Fitting an antibody Fv to the spore germination protein GerE

How does an antibody hold a surface where greasy, charged and polar groups sit side by side? That is the problem posed by this site on the bacterial spore germination protein GerE. Its helices expose leucines next to arginine and glutamate side chains, while a loop offers an asparagine and stretches of backbone. A binder has to cover the hydrocarbon while replacing the hydrogen bonds that nearby polar groups would otherwise make with water.

The target sequence is: MHINNYRDNVGHMKKLLTNREKEIFELLVQNRDTDQIAALLNISSKTVRNHISNVIQKLGVKGRSQALLELIKMQAINL

Our starting Fv is: VH: EVQLVESGGGLVQPGGSLRLSCAASGFTFSDHFMNWVRQAPGKGLEWVGQILSKDNSYTTHYAESVKGRFTISRDDSKNSLYLQMNSLKTEDTAVYYCARLQPDTPGGMDYWGQGTTVTVSS VL: DIVMTQTPLSLSVTPGQPASISCKSSQSENPHLFRRFINWVLQKPGQSPQRLIYEASKRASGVPDRFSGSGSGTDFTLKISRVEAEDVGVYYCMQSLNGKTFGQGTKLEIK

Backbone model:
Amino acid sequence: MHINNYRDNVGHMKKLLTNREKEIFELLVQNRDTDQIAALLNISSKTVRNHISNVIQKLGVKGRSQALLELIKMQAINL
Amino acid sequence: EVQLVESGGGLVQPGGSLRLSCAASGFTFSDHFMNWVRQAPGKGLEWVGQILSKDNSYTTHYAESVKGRFTISRDDSKNSLYLQMNSLKTEDTAVYYCARLQPDTPGGMDYWGQGTTVTVSS
Amino acid sequence: DIVMTQTPLSLSVTPGQPASISCKSSQSENPHLFRRFINWVLQKPGQSPQRLIYEASKRASGVPDRFSGSGSGTDFTLKISRVEAEDVGVYYCMQSLNGKTFGQGTKLEIK
């Protein structure tokens, strides 16, 4: 049994996503860029980038493309 | 305590230009995205455009019906929003409202001014 | 462009009775997210518009609890549980996910 059980890690990461983080990645899936997302949510582009960075960090991946793929695989965001 | 006061409306001929102003008070103007919305006589509301804050590089967006003819700008040091209207058409006749967006909330215009009337007529 | 279609366009209601206004979107790209970008606005006679409901169901500050918003997907509803004389005016739904577009408005009158 691996110390990092994949099933346990997936469940933990799904619970760690905030509603705003989920919302931002769902908008990214719909081909909205960070400036468009900022305009839609009435926040700064820096704030959007910070949310994306936090999700990348939570998932332990190298970038937003990998974060998107992981969230889709985990069914953590709606398509 | 929040106040938005539009001014600069008037009568103008087709093809003319007009500049509207919106004076803001009672809140931190620089933190808010700002909108223009218009209402033709006896008609419903129509979004004209918006301008974002400094942290969003003052990006603007426009309804297709006004794109290329109208320009939104702001001066945060004067708490003022502007609408420059060029190449005016009779269909631009309306009451023009400025409205502020609530930060951190999708799309909601939480305060509106009283409006200024623009009439485009020969 | 997303078209927001309101029904009915005109309502005449006896004071104390309920009212219901429907707003339907021509499309929804993100049905679970779209409701967050739905607002209801009231314009009383001779006045500027004012926000009533945001995020489909949240009442703006100072809005009485007889106003409620609901809906998902492409279908949204504003309800007034007991209409009062002060509720007279034109009600607009508005979406802000793809540009900003208002419905045609629903005029509420007292019978």

Every gain, loss or lack of effect here is estimated by computation, as is every structure, and none is measured. Numbering runs sequentially along each chain, without an antibody scheme. Binder residues are marked VH or VL, and unmarked residues belong to GerE. Each candidate is built on the best design so far, the incumbent, and compared with it.

We begin with VH Phe33Ile and VL Leu33Pro, and the result is a large predicted loss. In the starting design, VH Phe33 in CDR-H1 rests against the target's Ala39 and Asn42, while VL Leu33 in CDR-L1 covers Leu27. The candidate cannot be placed reliably on GerE, so we have no new contacts to read.

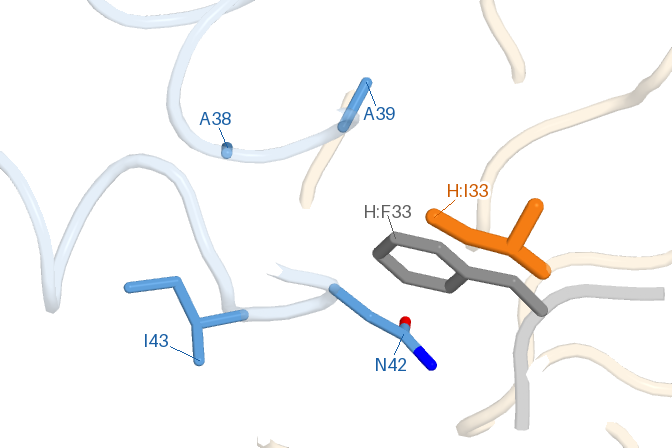
VH Phe33Ile is shown near Ala38, Ala39, Asn42 and Ile43, with the old side chain gray, the new one orange and target residues blue. In every panel, a dashed line is a polar contact in that particular model; a bond that most other predictions lack is treated as absent in the text.

Pairing VH Phe33Leu with VH Asp55Leu is predicted to impair binding. VH Leu33 still reaches Asn42 but gives up Ala39, and VH Leu55 in CDR-H2 settles against Ser44. Nearby hydrogen bonds also rearrange. The new contacts perhaps fail to repay the loss of the broad aromatic face.

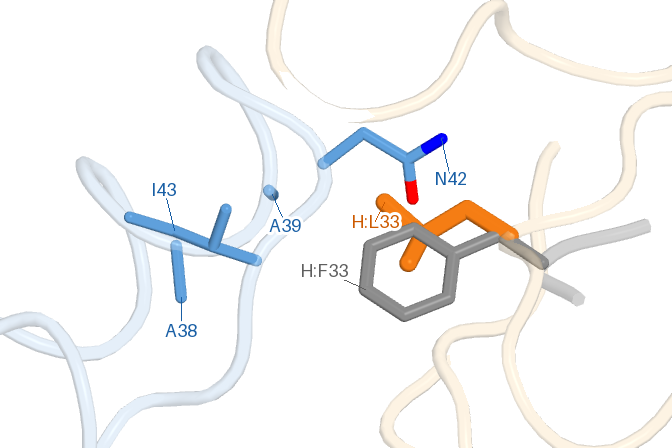
VH Phe33Leu appears beside the target's Ala38, Ala39, Asn42 and Ile43.

In CDR-H3, VH Gln102Leu and VH Asp104Gly make the modelled interaction much weaker. Both original residues hydrogen-bond to Asn42 through backbone, and VH Asp104 also lies against Ile43 and forms a salt bridge with Arg20. No dependable binding geometry emerges. Glycine removes the charge and may loosen the loop, although the leucine could share the blame.

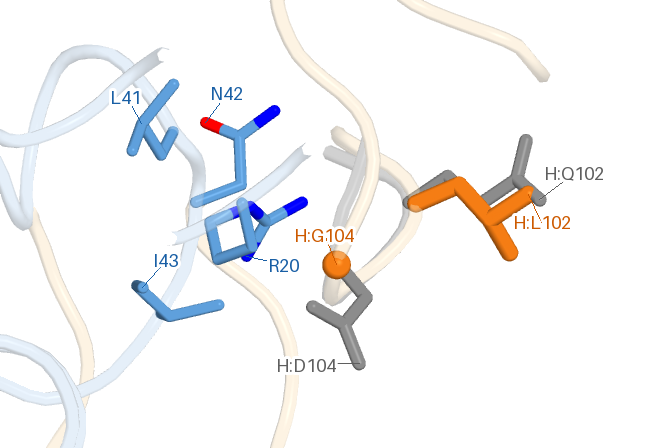
VH Asp104Gly and VH Gln102Leu are drawn with the target's Arg20, Leu41, Asn42 and Ile43.

Next come VH Leu101Tyr and VL Arg36Gln, predicted to be severely damaging. VH Leu101 sits against Asn42, and VL Arg36 in CDR-L1 makes a salt bridge with Glu23 while lying close to the like-charged Arg20. Tyrosine may be too bulky, and glutamine cannot form the ion pair, but the candidate's placement is too uncertain to test either idea.

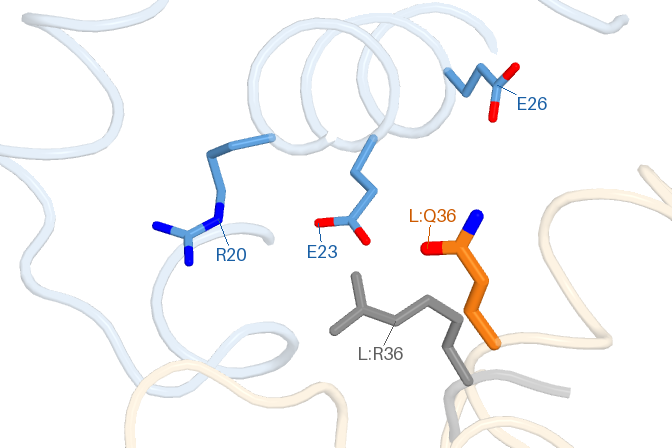
VL Arg36Gln is shown with the target's Arg20, Glu23 and Glu26.

VH Phe33Asn with VL Phe37His brings a large predicted loss. The original rings cover neighbouring patches, Ala39 and Asn42 for VH Phe33, and Leu40 and Leu41 for VL Phe37. There is no trustworthy model of the new complex, but smaller, more polar side chains are plausibly poor covers for this mostly nonpolar stretch.

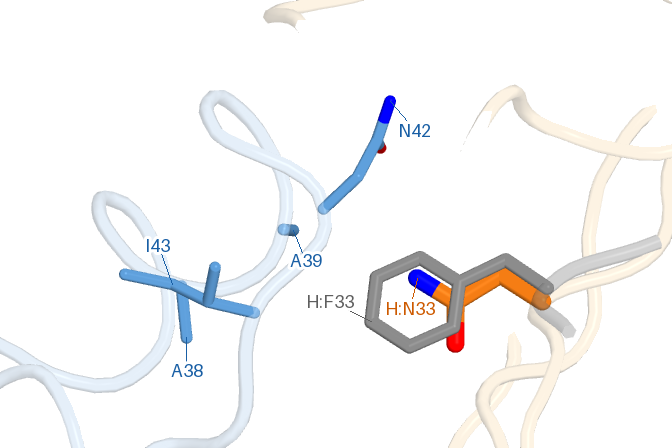
VH Phe33Asn is laid onto the earlier design's pose, beside the target's Ala38, Ala39, Asn42 and Ile43.

With VH Pro106Arg and VL His32Glu, the modelled interaction gets far weaker. VH Pro106 in CDR-H3 leans on Leu41, whereas VL His32 in CDR-L1 only grazes Glu26 and Asn78. The new contacts cannot be assigned with confidence. One possibility is that a long, positive side chain suits neither the leucine nor the nearby Arg20.

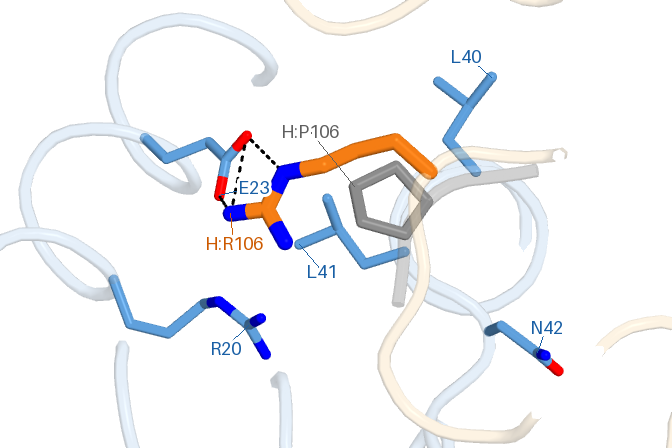
VH Pro106Arg appears among the target's Arg20, Glu23, Leu40, Leu41 and Asn42.

VH Asp104Gln and VL His32Tyr together give a predicted loss. The glutamine keeps the contacts with Asn42 and Ile43, but has a backbone hydrogen bond to Arg20 in place of the salt bridge. The tyrosine makes fuller contact with Asn78. Elsewhere, VL Arg36 gains a salt bridge to Glu26, while VL Glu55 comes near the like-charged Glu23. Losing the ion pair with Arg20 may outweigh the additions, and the starting design remains the incumbent.

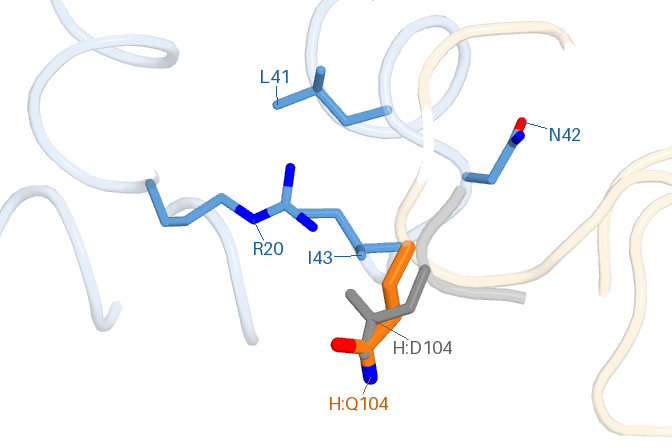
VH Asp104Gln is drawn with the target's Arg20, Leu41, Asn42 and Ile43.

Now take VH Thr105Val and VL Leu97Phe, which are predicted to improve binding. VH Val105 in CDR-H3 preserves the backbone hydrogen bond to Asn42. VL Phe97 in CDR-L3 preserves the one to Arg32, though it lacks the leucine's contact with Leu40. These contacts do not explain the gain. Valine has a methyl where threonine has a hydroxyl, so it may be easier to bury. Both changes go forward in the new incumbent.

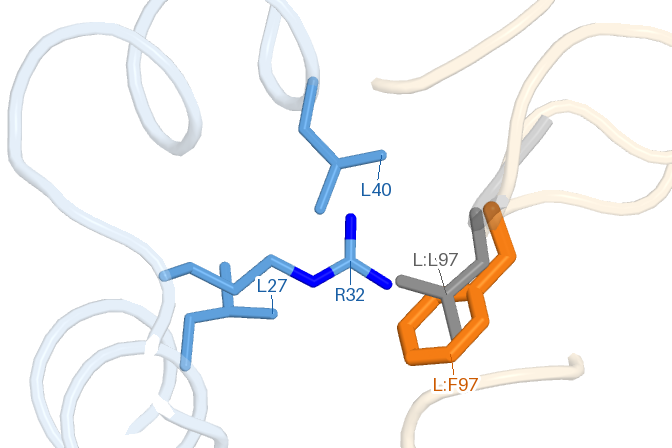
VL Leu97Phe is shown beside the target's Leu27, Arg32 and Leu40.

At the same positions, VH Val105Glu and VL Phe97Asn are predicted to be highly damaging. The backbone hydrogen bonds to Asn42 and Arg32 both survive, so they cannot account for the difference. Charged and polar groups are costly to pull out of water, which suggests that at least one of these positions prefers a nonpolar side chain.

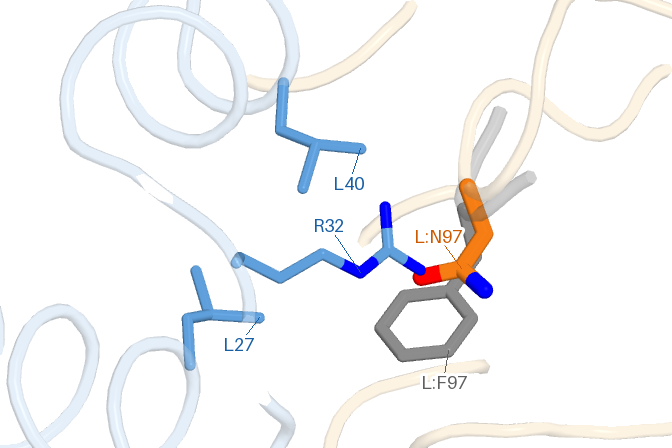
VL Phe97Asn appears with the target's Leu27, Arg32 and Leu40.

Combining VH Gln102Glu with VL Glu29Ser makes the modelled interaction stronger. In this incumbent VH Gln102 only brushes Asn42, and glutamate does the same. VL Ser29 in CDR-L1 lightly meets Gln30, where its predecessor had no lasting contact, and VL Asn30 loses its own contact with that glutamine. The cause is not evident from the contacts and may lie in loop shape or longer-range electrostatics. This candidate becomes the incumbent.

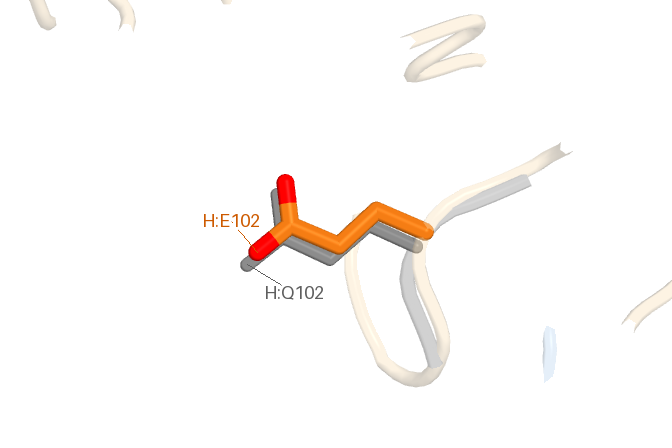
VH Gln102Glu is shown with no target residue close enough to be drawn.

For VH Pro103Leu and VL Asn98Pro, the predicted loss is large. Both positions stay at the margins, the first near Asn42 and the second near Arg32 and now Leu40. Next door, however, VL Phe97 loses its backbone hydrogen bond to Arg32 and lies against Leu27 and Leu40 instead. Proline restricts the backbone, so removing one and adding another may reshape both CDR3 loops.

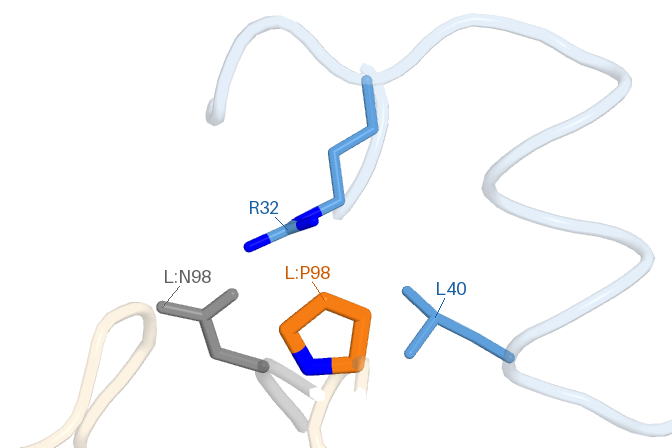
VL Asn98Pro is drawn near the target's Arg32 and Leu40.

VH Phe33Tyr and VH Gly107Thr are predicted to impair binding severely. Tyrosine retains the ring's contacts, extends to Ala38, and hydrogen-bonds to the backbone of Ala38 and Ile43. In CDR-H3, the threonine loses glycine's light touch on Leu40 and Asn42, and a backbone hydrogen bond to Asn42 disappears at VH Val105 as one appears at VH Leu101. A disturbed CDR-H3 could be masking a harmless tyrosine. Either way, added hydrogen bonds do not guarantee a better design.

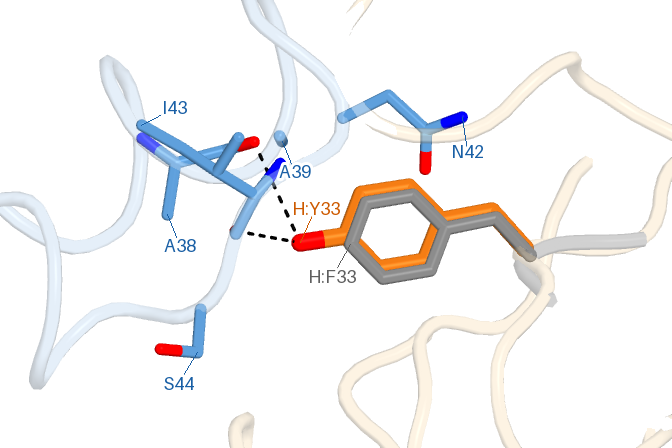
VH Phe33Tyr appears beside the target's Ala38, Ala39, Asn42, Ile43 and Ser44.

Introduce VH Gly107Asp with VL Leu33Tyr, and the modelled interaction becomes much weaker. The aspartate, like the glycine, only skims Leu40 and Asn42, and VH Val105 again loses its bond to Asn42. The tyrosine gains a hydrogen bond to Glu26 but abandons Leu27. Both candidates that replace VH Gly107 lose the same backbone bond, hinting that the loop has little room for a side chain there.

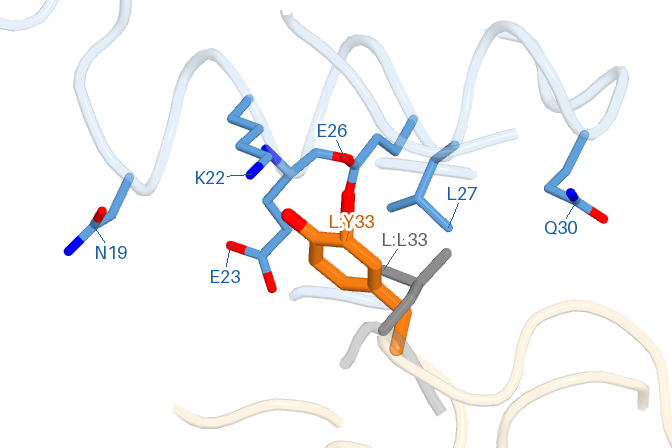
VL Leu33Tyr is shown with target residues including Glu23, Glu26, Leu27 and Gln30.

VH Phe33His with VH Val105Thr produces a steep predicted loss. Histidine still covers Ala39 and Asn42, but the restored threonine lacks the backbone hydrogen bond to Asn42, and new backbone bonds at VH Leu101 and VH Asp104 apparently do not compensate. Both changes roughly preserve shape while adding polarity, so the cost of shedding water is a reasonable suspect.

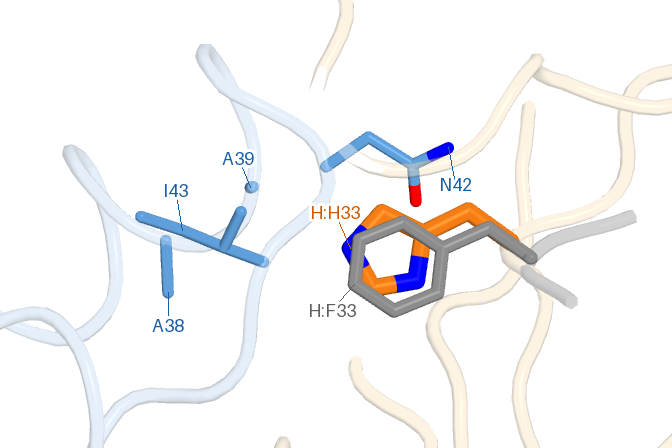
VH Phe33His is drawn with the target's Ala38, Ala39, Asn42 and Ile43.

The pair VH Phe33Ala and VL Phe97Leu is predicted to be damaging. Alanine no longer reaches Ala39 and scarcely meets Asn42, and VH Val105 loses its hydrogen bond to that asparagine. The leucine keeps the backbone bond to Arg32. The contacts point toward the missing VH ring, though reversing the VL change may also matter.

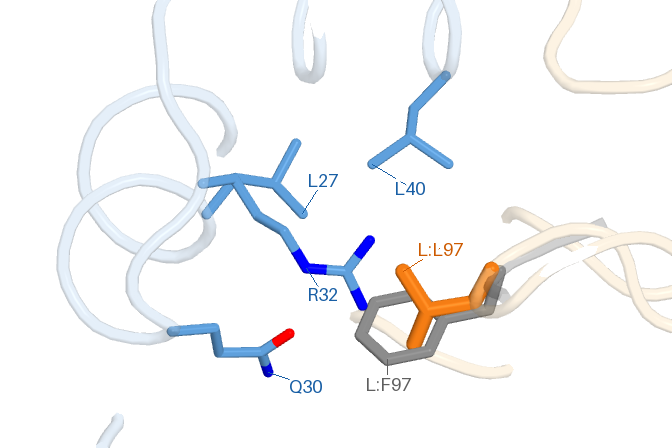
VL Phe97Leu appears near the target's Leu27, Gln30, Arg32 and Leu40.

VH Gly108Glu and VL Phe37Leu weaken the modelled interaction sharply. VH Gly108 lies at the edge of Asn42, and VL Phe37 spans Leu40 and Leu41. This candidate finds no convincing position on GerE. Glutamate may crowd CDR-H3, leucine may cover the hydrophobic patch less fully, or both may contribute.

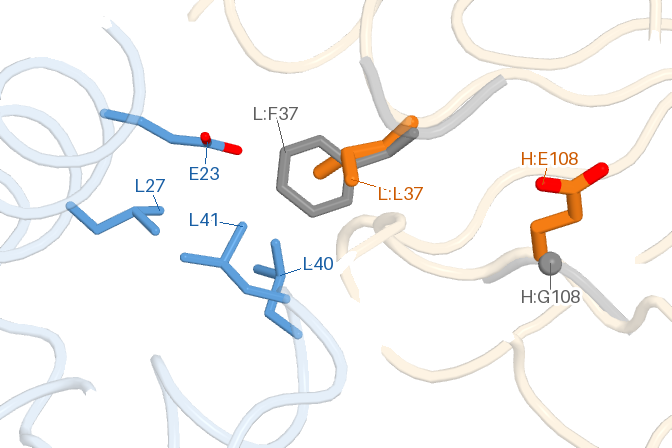
VL Phe37Leu and VH Gly108Glu are shown with the target's Glu23, Leu27, Leu40 and Leu41.

Within CDR-L1, VL His32Glu and VL Arg36Asn are predicted to be advantageous. Asparagine exchanges the salt bridge to Glu23 for a hydrogen bond and removes a positive charge from beside Arg20. The glutamate grazes Asn78, where histidine grazed Glu26. Around them, VH Asp104 adds a backbone hydrogen bond to Arg20, VL Asn30 bonds to the backbone of Asn78, and VL Leu33 reaches Glu23. Relief of repulsion is a plausible explanation, though neither change is tested alone. Both are kept, and since VL His32Glu earlier appeared in a large predicted loss, we see how a pair can mislead us about one of its members.

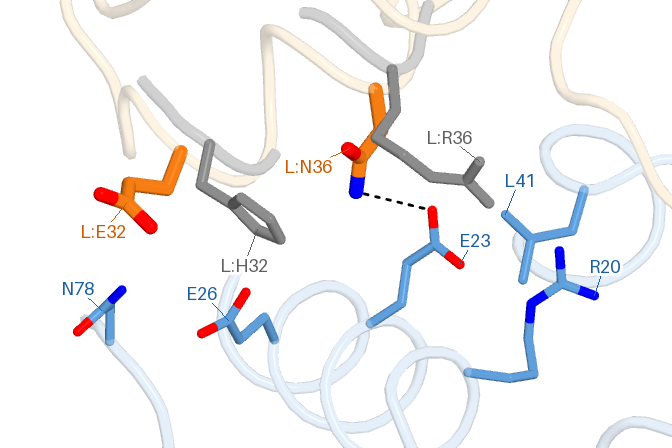
VL Arg36Asn and VL His32Glu are drawn with the target's Arg20, Glu23, Glu26, Leu41 and Asn78.

That candidate is the best overall, with a large predicted gain over the start and a confidently modelled interface. It carries VH Gln102Glu, VH Thr105Val, VL Glu29Ser, VL His32Glu, VL Arg36Asn and VL Leu97Phe.

Its sequence is: VH: EVQLVESGGGLVQPGGSLRLSCAASGFTFSDHFMNWVRQAPGKGLEWVGQILSKDNSYTTHYAESVKGRFTISRDDSKNSLYLQMNSLKTEDTAVYYCARLEPDVPGGMDYWGQGTTVTVSS VL: DIVMTQTPLSLSVTPGQPASISCKSSQSSNPELFRNFINWVLQKPGQSPQRLIYEASKRASGVPDRFSGSGSGTDFTLKISRVEAEDVGVYYCMQSFNGKTFGQGTKLEIK

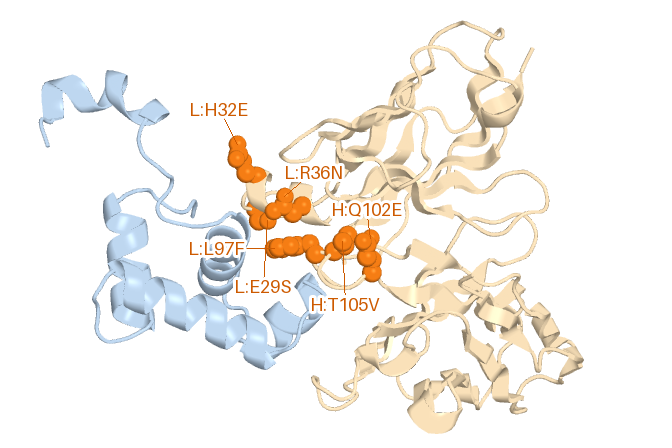
The whole final complex is shown with GerE pale blue, the binder pale orange and the side chains that differ from the start as orange spheres.

So what does GerE want from a binder? Because the changes come in pairs, preferences at single positions remain inferences. Around the target's Asn42, the predictions favor VH Phe33, whose ring also covers Ala39, and a CDR-H3 shaped to offer backbone hydrogen bonds. In that loop they favor the negative charge of VH Asp104 opposite Arg20, with nonpolar side chains at VH Leu101, VH Val105 and VH Pro106.

Over Leu27, Leu40 and Leu41, the predictions favor hydrophobic cover from VL Leu33 and VL Phe37, with the aromatic VL Phe97 alongside at Arg32. Where Arg20 and Glu23 sit together, they favor the neutral hydrogen bonding of VL Asn36, at least in the company of VL Glu32. They argue against shrinking the interface phenylalanines or making them polar, adding side chains at VH Gly107 or VH Gly108, moving prolines into or out of the contact loops, and giving up the salt bridge to Arg20.